A minibinder against molybdopterin-guanine dinucleotide biosynthesis protein A

A phenylalanine on a surface helix was the most distinctive residue of this site, with an alanine and a methionine a turn away and a positively charged N-terminus nearby. The target was molybdopterin-guanine dinucleotide biosynthesis protein A from Thalassotalea, possibly one domain of it. All structures and outcomes here came from prediction, and no affinity was measured.

Target sequence: MRRRKPKIYGVILAGGPSSLMGEDKALLRLGDETLLDRNTRLLESLGVKEVLVCRNEEGCLHDIYENAGPMAGIHSALMKTKSAKVANTLLVMPIDMPFLDKRIMEDLLSFGNAMRCAVTYSNYQLPLYLPNSAENREFAKVVALSKEDRSIKRYLNIINSTQVNSTELDKLLSMNDKKDWQRALLSLNT

Starting binder, 66 residues: DDEDEDEGLTKEEKLEKFLSEEISDVIAVVVIAYKNNGGTFDKDSMKTLGKAFKQFALNLKEFLSQ

The two are predicted to dock like this:
């Protein structure tokens, strides 16, 4: 098979307990769009081949291994996009980082495309550039089925991900409580 | 199904297309790493660049073996 640039699939981790102030984070609104719509639009702006939404709802990608956390979503996305013919790669983002933008995601893609390995920003597990290799699929399954540590951090250590720096790490701030949500509203209100 | 976009190209033209596409990813990473480190390179960013250049060489080796 001839070498080609990877085909990139966008993946939004929108499953599991994701409540903020009694609301499903994916459905919280910034202006006229939900966070899910906003993240979908961001991934589409990067030219990904398809956006997969990991969420147990009709029209979304369902976890193969139920109740296994975010690694179950990543594993199901790897299984959905595996190919013997074409090098495929996931660009994985969470629902709760509203400050991610096109530039910081394009920089991550540039690092991953050049190095062809799993790449994150230093001290973050998401967003994640993740090549869809047989090893990365198998280790995603192993971690998703683990009894003790199903974290993305453990997965990235097992597959020896590469961490890269950014001067814009404030774009990776996540929403954990009402103050975070209010800051997102004030900063992105327009 | 995705094809042989190289159909109709000479072997030299295929190599040139491959090189131009592959080196652009490396150039982008050099520029981004330089900017992200305040106009310089530290030990960690040099490791990142080393991985990118090593991968470029591996991709070229694979291309030439086909």
């Amino acid at each position: 098979m001839r070498r080609r640039k990877p085909k990139i699939y966008g993946v939004i981790l929108a499953g599991g307990p994701s409540s903020l102030m009694g609301e499903d984070k994916a459905l919280l609104r910034l202006g006229d769009e939900t966070l899910l719509d906003r993240n979908t639009r961001l991934l589409e702006s990067l030219g990904v081949k398809e956006v997969l939404v990991c969420r147990n709802e009709e029209g979304c990608l369902h976890d193969i291994y139920e109740n296994a956390g975010p690694m179950a979503g990543i594993h199901s996305a790897l299984m959905k996009t595996k190919s013997a013919k074409v090098a495929n790669t996931l660009l994985v983002m969470p629902i709760d980082m509203p400050f991610l933008d096109k530039r910081i995601m394009e920089d991550l893609l540039s690092f991953g495309n050049a190095m062809r390995c799993a790449v994150t920003y230093s001290n973050y597990q998401l967003p994640l550039y993740l090549p869809n290799s047989a090893e990365n699929r198998e280790f995603a399954k192993v971690v998703a089925l683990s009894k003790e540590d199903r974290s993305i951090k453990r997965y990235l250590n097992i597959i020896n991900s590469t961490q890269v720096n950014s001067t814009e790490l404030d774009k990776l701030l996540s929403m954990n409580d009402k103050k975070d949500w209010q800051r997102a509203l004030l900063s992105l209100n327009t | 199904d995705d094809e042989d976009e190289d159909e109709g190209l000479t072997k030299e033209e295929k190599l040139e297309k491959f090189l131009s596409e592959e080196i652009s990813d490396v150039i982008a990473v050099v520029v981004i790493a330089y900017k992200n480190n305040g106009g310089t390179f530290d030990k960690d960013s040099m490791k990142t660049l080393g991985k990118a250049f090593k991968q470029f060489a591996l991709n070229l080796k694979e291309f030439l073996s086909q």

The binder laid two helices against the target. Its first helix brought Val29 and Ile32 onto target Phe111, while its second brought Thr48, Lys51 and Gln55 against target Met115. Each variant was built on, and compared with, the best design so far, called the incumbent. All substitutions were in the binder.

The substitution p.Asp4Ile had a neutral influence on predicted binding. Neither side chain, in the binder's acidic N-terminal loop, held a lasting contact with the target. The starting design remained the incumbent.

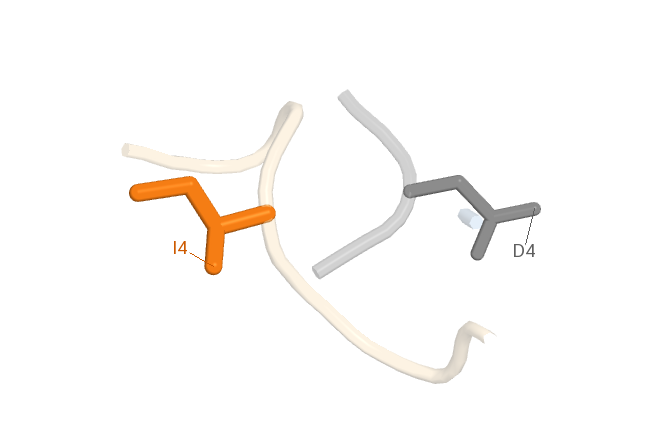
p.Asp4Ile, with the old binder overlaid on the new pose and no target residue near enough to draw; close-ups show old side chains gray, new ones orange and target residues blue. Dashes in these pictures mark polar contacts in a single prediction; the description keeps to bonds found in a majority of the models.

Predicted binding after p.Phe18Leu with p.Thr48Asp was weaker. In the first helix, Leu18 lost the faint contact Phe18 had made with target Arg3. In the second, Thr48 had rested on target Phe111 and Met115, whereas Asp48 kept only Met115. A carboxylate is costly to bury against nonpolar groups, a plausible cause, although the substitutions were not separated. Both were dropped.

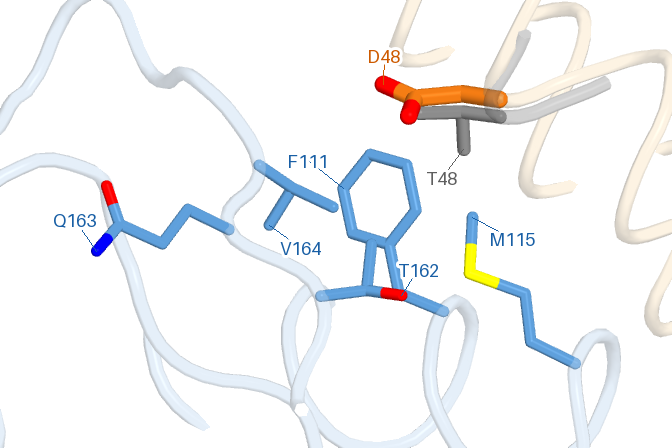
p.Thr48Asp beside target Phe111, Met115 and Val164.

For p.Thr48Ile, predicted binding was higher. Isoleucine retained the contacts with target Phe111 and Met115 and also reached Val164 on a neighboring strand. It is branched like threonine but larger and without a hydroxyl, which probably suited these hydrophobic neighbors. This variant became the incumbent.

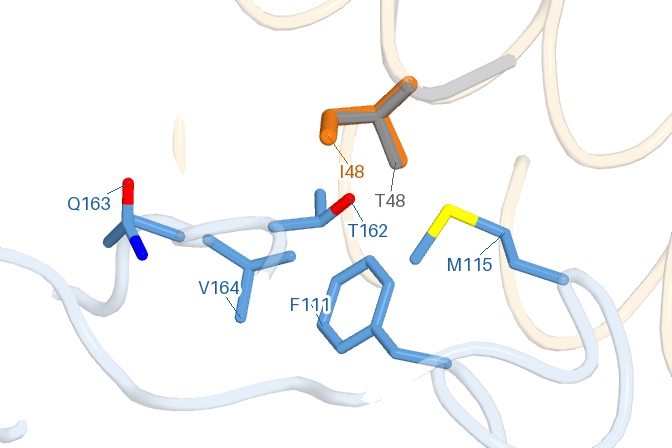
p.Thr48Ile with target Phe111, Met115 and Val164.

The computed verdict on p.Glu3Tyr was that binding held steady. Neither glutamate nor tyrosine at this loop position settled on the target, and the substitution was not kept.

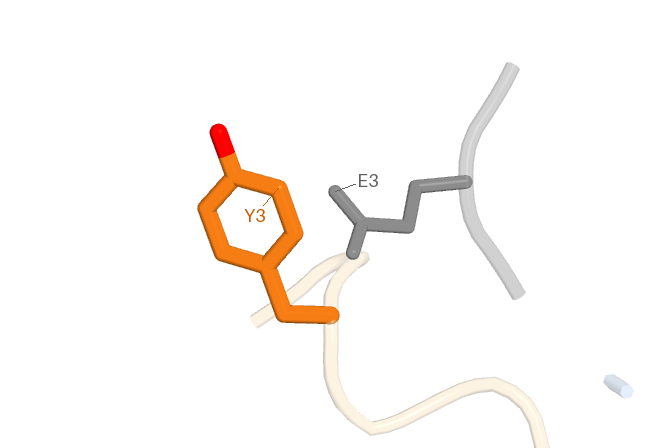
p.Glu3Tyr, with the old binder overlaid on the new pose and no target residue in range.

Modelling of p.Asp25Arg indicated impaired binding. Both side chains, in the first helix, lay against target Asn113 and Ala114, but the salt bridge from binder Glu22 to target Arg116 disappeared. A positive charge was probably unwelcome near target Lys5 and Arg116. Asp25 stayed.

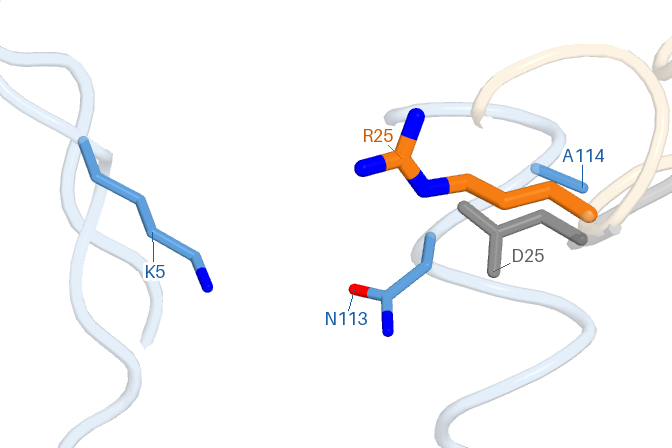
p.Asp25Arg near target Lys5, Asn113 and Ala114.

The substitution p.Ile32Val disfavored binding in the model. Valine still met target Asp107 and Phe111, so the partners at this position did not explain the loss. Being one carbon smaller, it may have covered the aromatic ring less fully. Ile32 stayed.

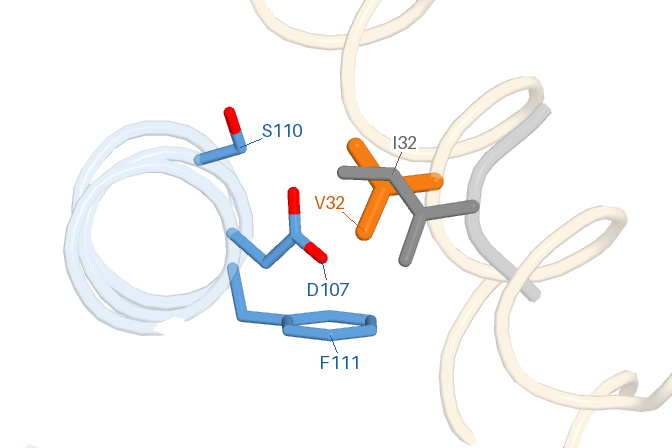
p.Ile32Val against target Asp107, Ser110 and Phe111.

Predicted binding after p.Asp4Ile, now made on the Ile48 incumbent, was essentially the same. The isoleucine grazed target Met1, where aspartate had found no regular partner, but so slight a touch apparently added little. It was not adopted.

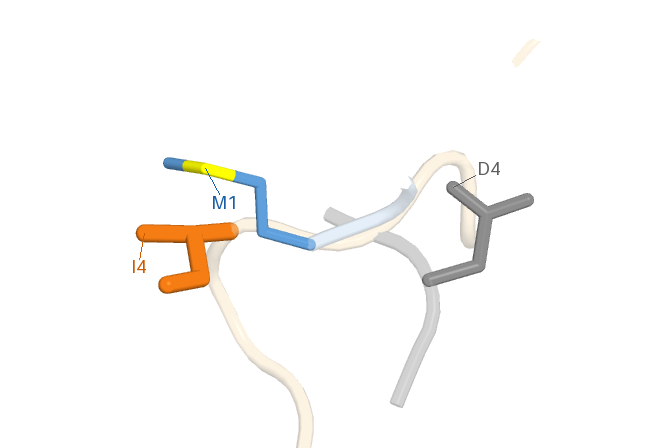
p.Asp4Ile near target Met1, with the old binder overlaid on the new pose.

For p.Asp25Gln with p.Ile32Asn, predicted binding was much lower. Gln25 only brushed target Lys5, Asn113, Ala114 and Arg116, whereas Asp25 had sat against Asn113 and Ala114. Asn32 gained a hydrogen bond to target Ser110 and still met Phe111, but lost Asp107. A small polar amide was probably a poor cover for the ring, though either substitution could have contributed. Both were discarded.

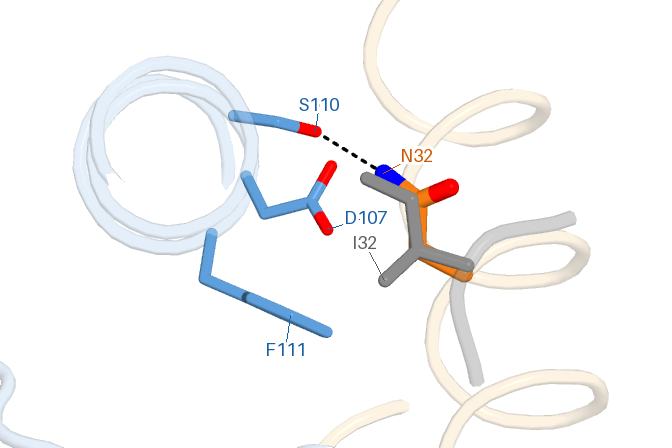
p.Ile32Asn with target Asp107, Ser110 and Phe111.

The computed verdict on p.Asp1Glu with p.Ala28Ser was little change in binding. The binder's first residue had no stable partner in either form, and position 28, in the first helix, only skimmed target Ser110 with or without a hydroxyl. The incumbent stood.

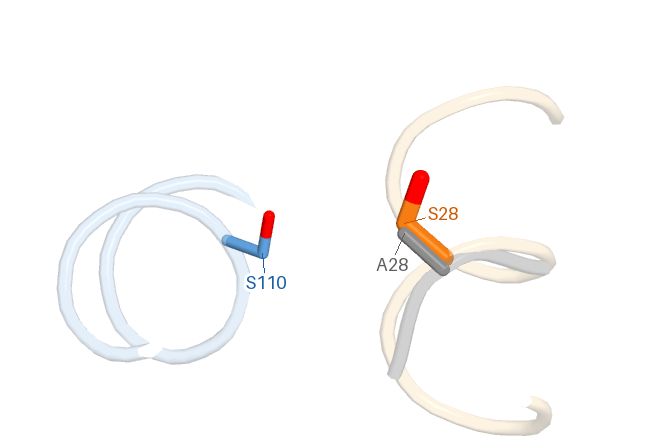
p.Ala28Ser next to target Ser110.

Modelling of p.Ile32Gln pointed to impaired binding. Glutamine kept the contacts with target Asp107 and Phe111 and added a hydrogen bond to Asp107. Elsewhere, binder Glu22 switched its salt bridge from target Arg116 to Arg4, and binder Asp25 left target Ala114. The new hydrogen bond apparently did not repay the loss of a nonpolar side chain beside the ring. Ile32 was retained.

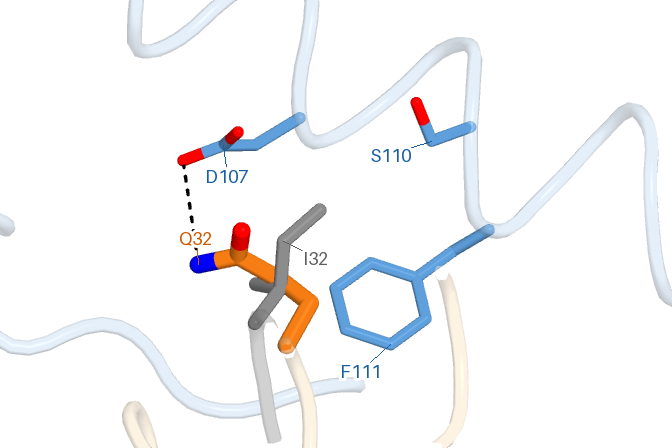
p.Ile32Gln beside target Asp107, Ser110 and Phe111.

Together, p.Ile32Leu and p.Ala52Val favored binding in the model. Leu32 met target Asp107 and Phe111, as isoleucine had. In the second helix, Val52 pressed against target Ala114 and Met115, which Ala52 had hardly reached. Binder Ala33 also came onto Phe111 and binder Asn37 formed a hydrogen bond to target Asn165, although the bridge from binder Glu22 to target Arg116 was lost. The hydrophobic center seemed better filled, but the credit belonged to the pair. This variant became the incumbent.

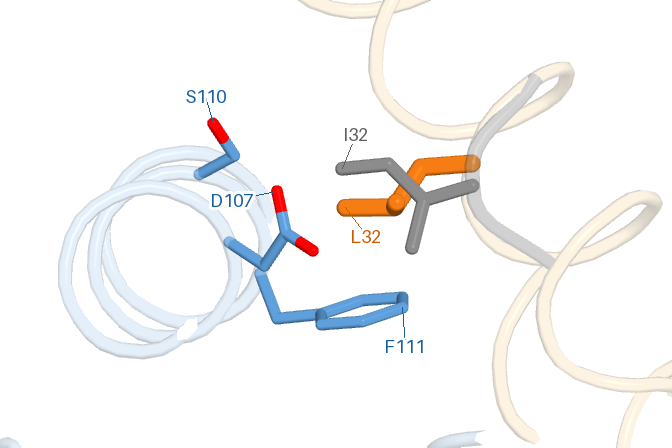
p.Ile32Leu against target Asp107, Ser110 and Phe111.

Predicted binding after p.Ala33Gly with p.Phe63Leu was far weaker, and the model could not place the binder reliably. Ala33 had touched target Phe111, while Phe63, late in the second helix, had only grazed target Met1. Glycine removes the contacting methyl and tends to destabilize helices, making it the likelier culprit, but there were no trustworthy new contacts to check. Neither substitution was kept.

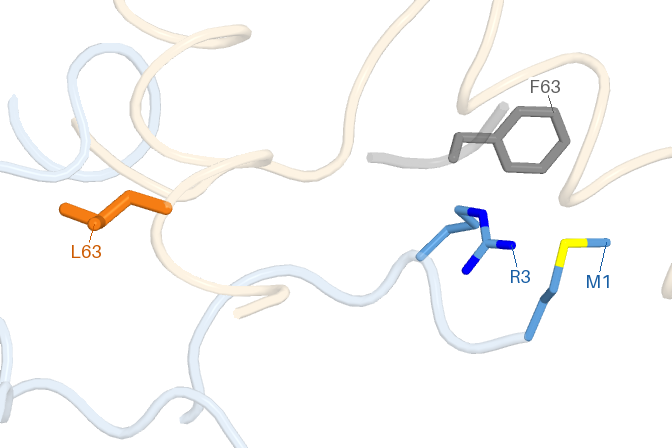
p.Phe63Leu near target Met1 and Arg3, with the variant overlaid on the earlier design's pose.

For p.Glu3Ile with p.Gln55Glu, predicted binding was lower. Binder position 3 remained free of lasting contacts. Glu55 kept the glutamine's contacts with target Ala114, Met115 and Arg116 and gained a salt bridge to Arg3, but binder Val52 lost Met115. A charge at the edge of the hydrophobic patch may have cost more than the bridge returned, though it was never tested alone. The incumbent was unchanged.

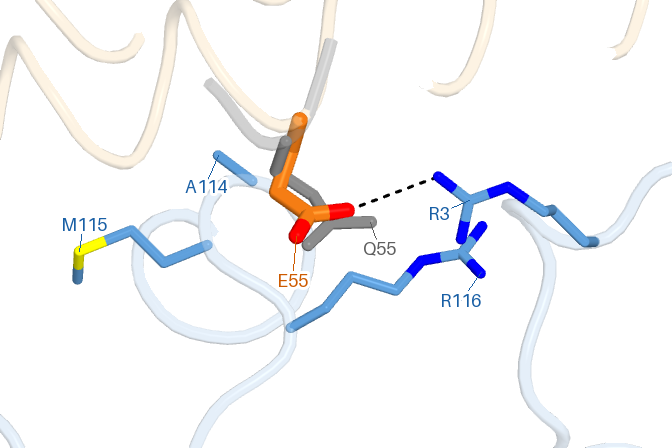
p.Gln55Glu among target Arg3, Ala114, Met115 and Arg116.

The computed verdict on p.Asp25Glu was steady binding. In this incumbent Asp25 formed a salt bridge with target Lys5, and the longer glutamate simply preserved it. Aspartate stayed.

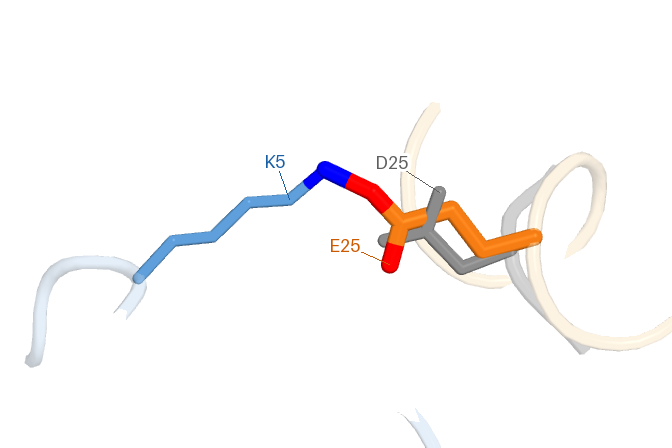
p.Asp25Glu with target Lys5.

Modelling of p.Asp25Leu showed essentially unaltered binding. Leucine gave up the bridge to target Lys5 and lay instead against Ser110, Asn113 and Ala114. Packing seemed to compensate, so a negative charge was apparently optional here, even though arginine had fared worse. Asp25 was again retained.

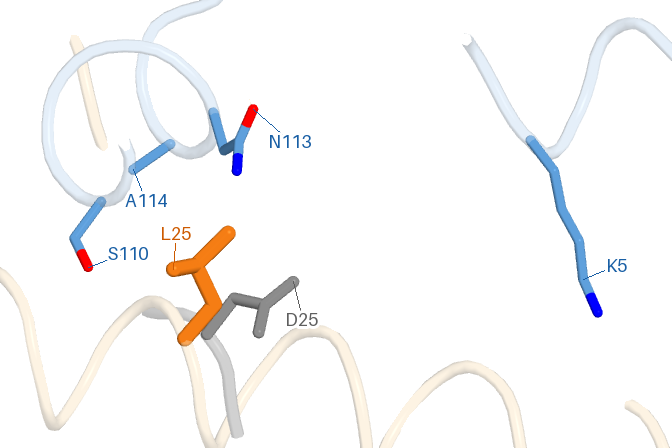
p.Asp25Leu near target Lys5, Ser110, Asn113 and Ala114.

Together, p.Phe18Leu and p.Phe63Leu favored binding in the model. Phe18 had contacted target Arg3, whereas Leu18 met Met1, Arg2 and Arg3. Leu63 traded a glancing touch on Met1 for packing against Arg3. Binder Lys11 and Leu15 also reached Met1, and binder Glu21 reached Arg3. The smaller side chains may have made room for the target's N-terminus to lie along the binder. Each leucine had appeared in an unfavorable pair, which cast further suspicion on Asp48 and Gly33, although the backgrounds differed. This variant became the incumbent.

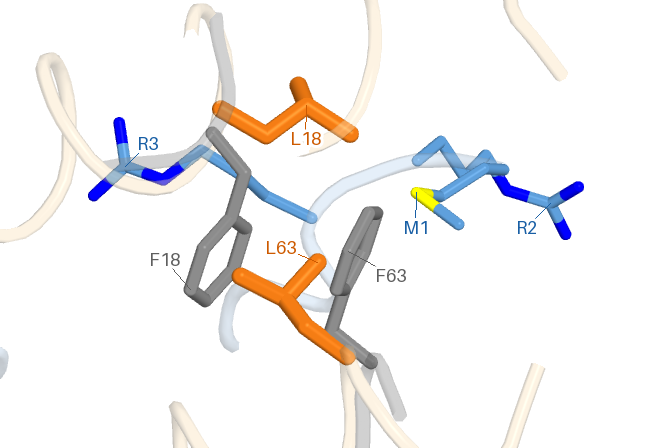
p.Phe18Leu and p.Phe63Leu with target Met1, Arg2 and Arg3, the old binder overlaid on the new pose.

Predicted binding after p.Leu32Ile with p.Val52Ala was much weaker. This reversion kept position 32 on target Asp107 and Phe111, but Ala52 scarcely reached Ala114 and Met115. Binder Lys35 came close to the like charge of target Arg103, and binder Lys11 and Glu21 lost their hold on the target's N-terminus. The result supported Leu32 and Val52 as a pair without separating them, and both stayed.

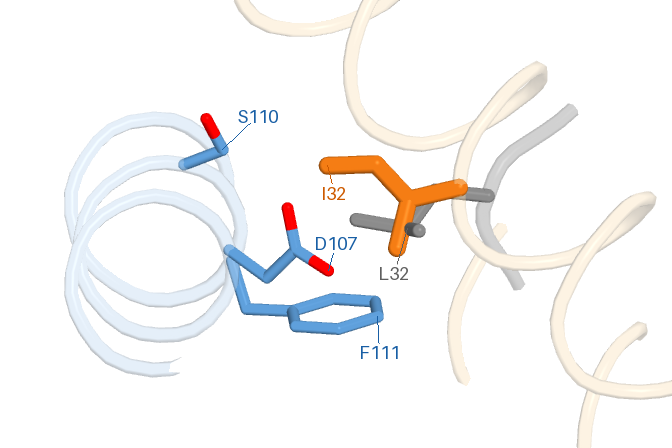
p.Leu32Ile beside target Asp107, Ser110 and Phe111.

For p.Glu62Lys, predicted binding was steady. Glu62, in the second helix, had formed a salt bridge with target Arg4, while lysine found no lasting partner. This peripheral bridge apparently contributed little, perhaps because water competes well for exposed charges. The incumbent was kept.

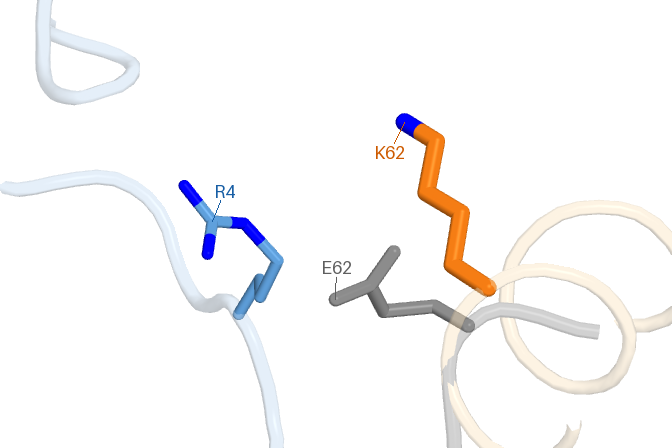
p.Glu62Lys near target Arg4.

The best design overall thus carried p.Phe18Leu, p.Ile32Leu, p.Thr48Ile, p.Ala52Val and p.Phe63Leu. It was predicted to bind far better than the starting design, with a confidently modelled interface.

Final binder: DDEDEDEGLTKEEKLEKLLSEEISDVIAVVVLAYKNNGGTFDKDSMKILGKVFKQFALNLKELLSQ

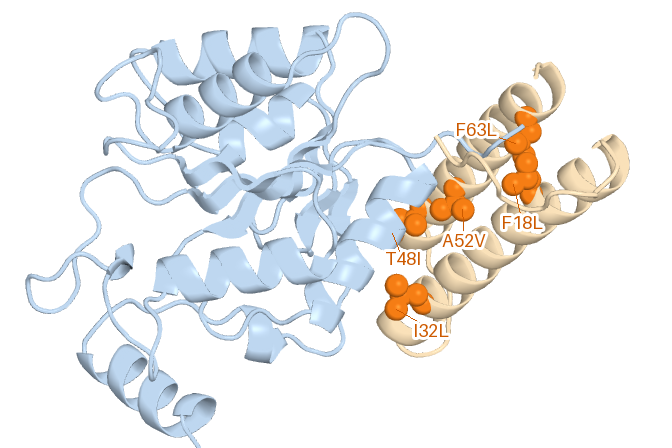
The whole final complex, with the target pale blue, the binder pale orange and side chains that differ from the start as orange spheres.

The predictions favored, above all, close nonpolar cover for target Phe111, Ala114, Met115 and Val164. In the binder, that meant isoleucine at 48 and leucine at 32 paired with valine at 52, alongside Val29 and Ala33. Leucines at binder positions 18 and 63 were favored together against the target's N-terminus, where binder Glu21, Glu22 and Asp25 formed salt bridges with target Arg3. Binder Asn36 and Asn37 hydrogen bonded to target Asn165, and binder Lys51 to target Thr162, though these were never varied.

The predictions argued against valine or a polar side chain at binder position 32 and arginine at 25. Less certainly, since each came with another substitution, they also disfavored aspartate at 48, glycine at 33 and glutamate at 55. The binder's N-terminal loop and position 62 tolerated change. On this target, the models favored a well-filled hydrophobic center over an extra hydrogen bond or salt bridge.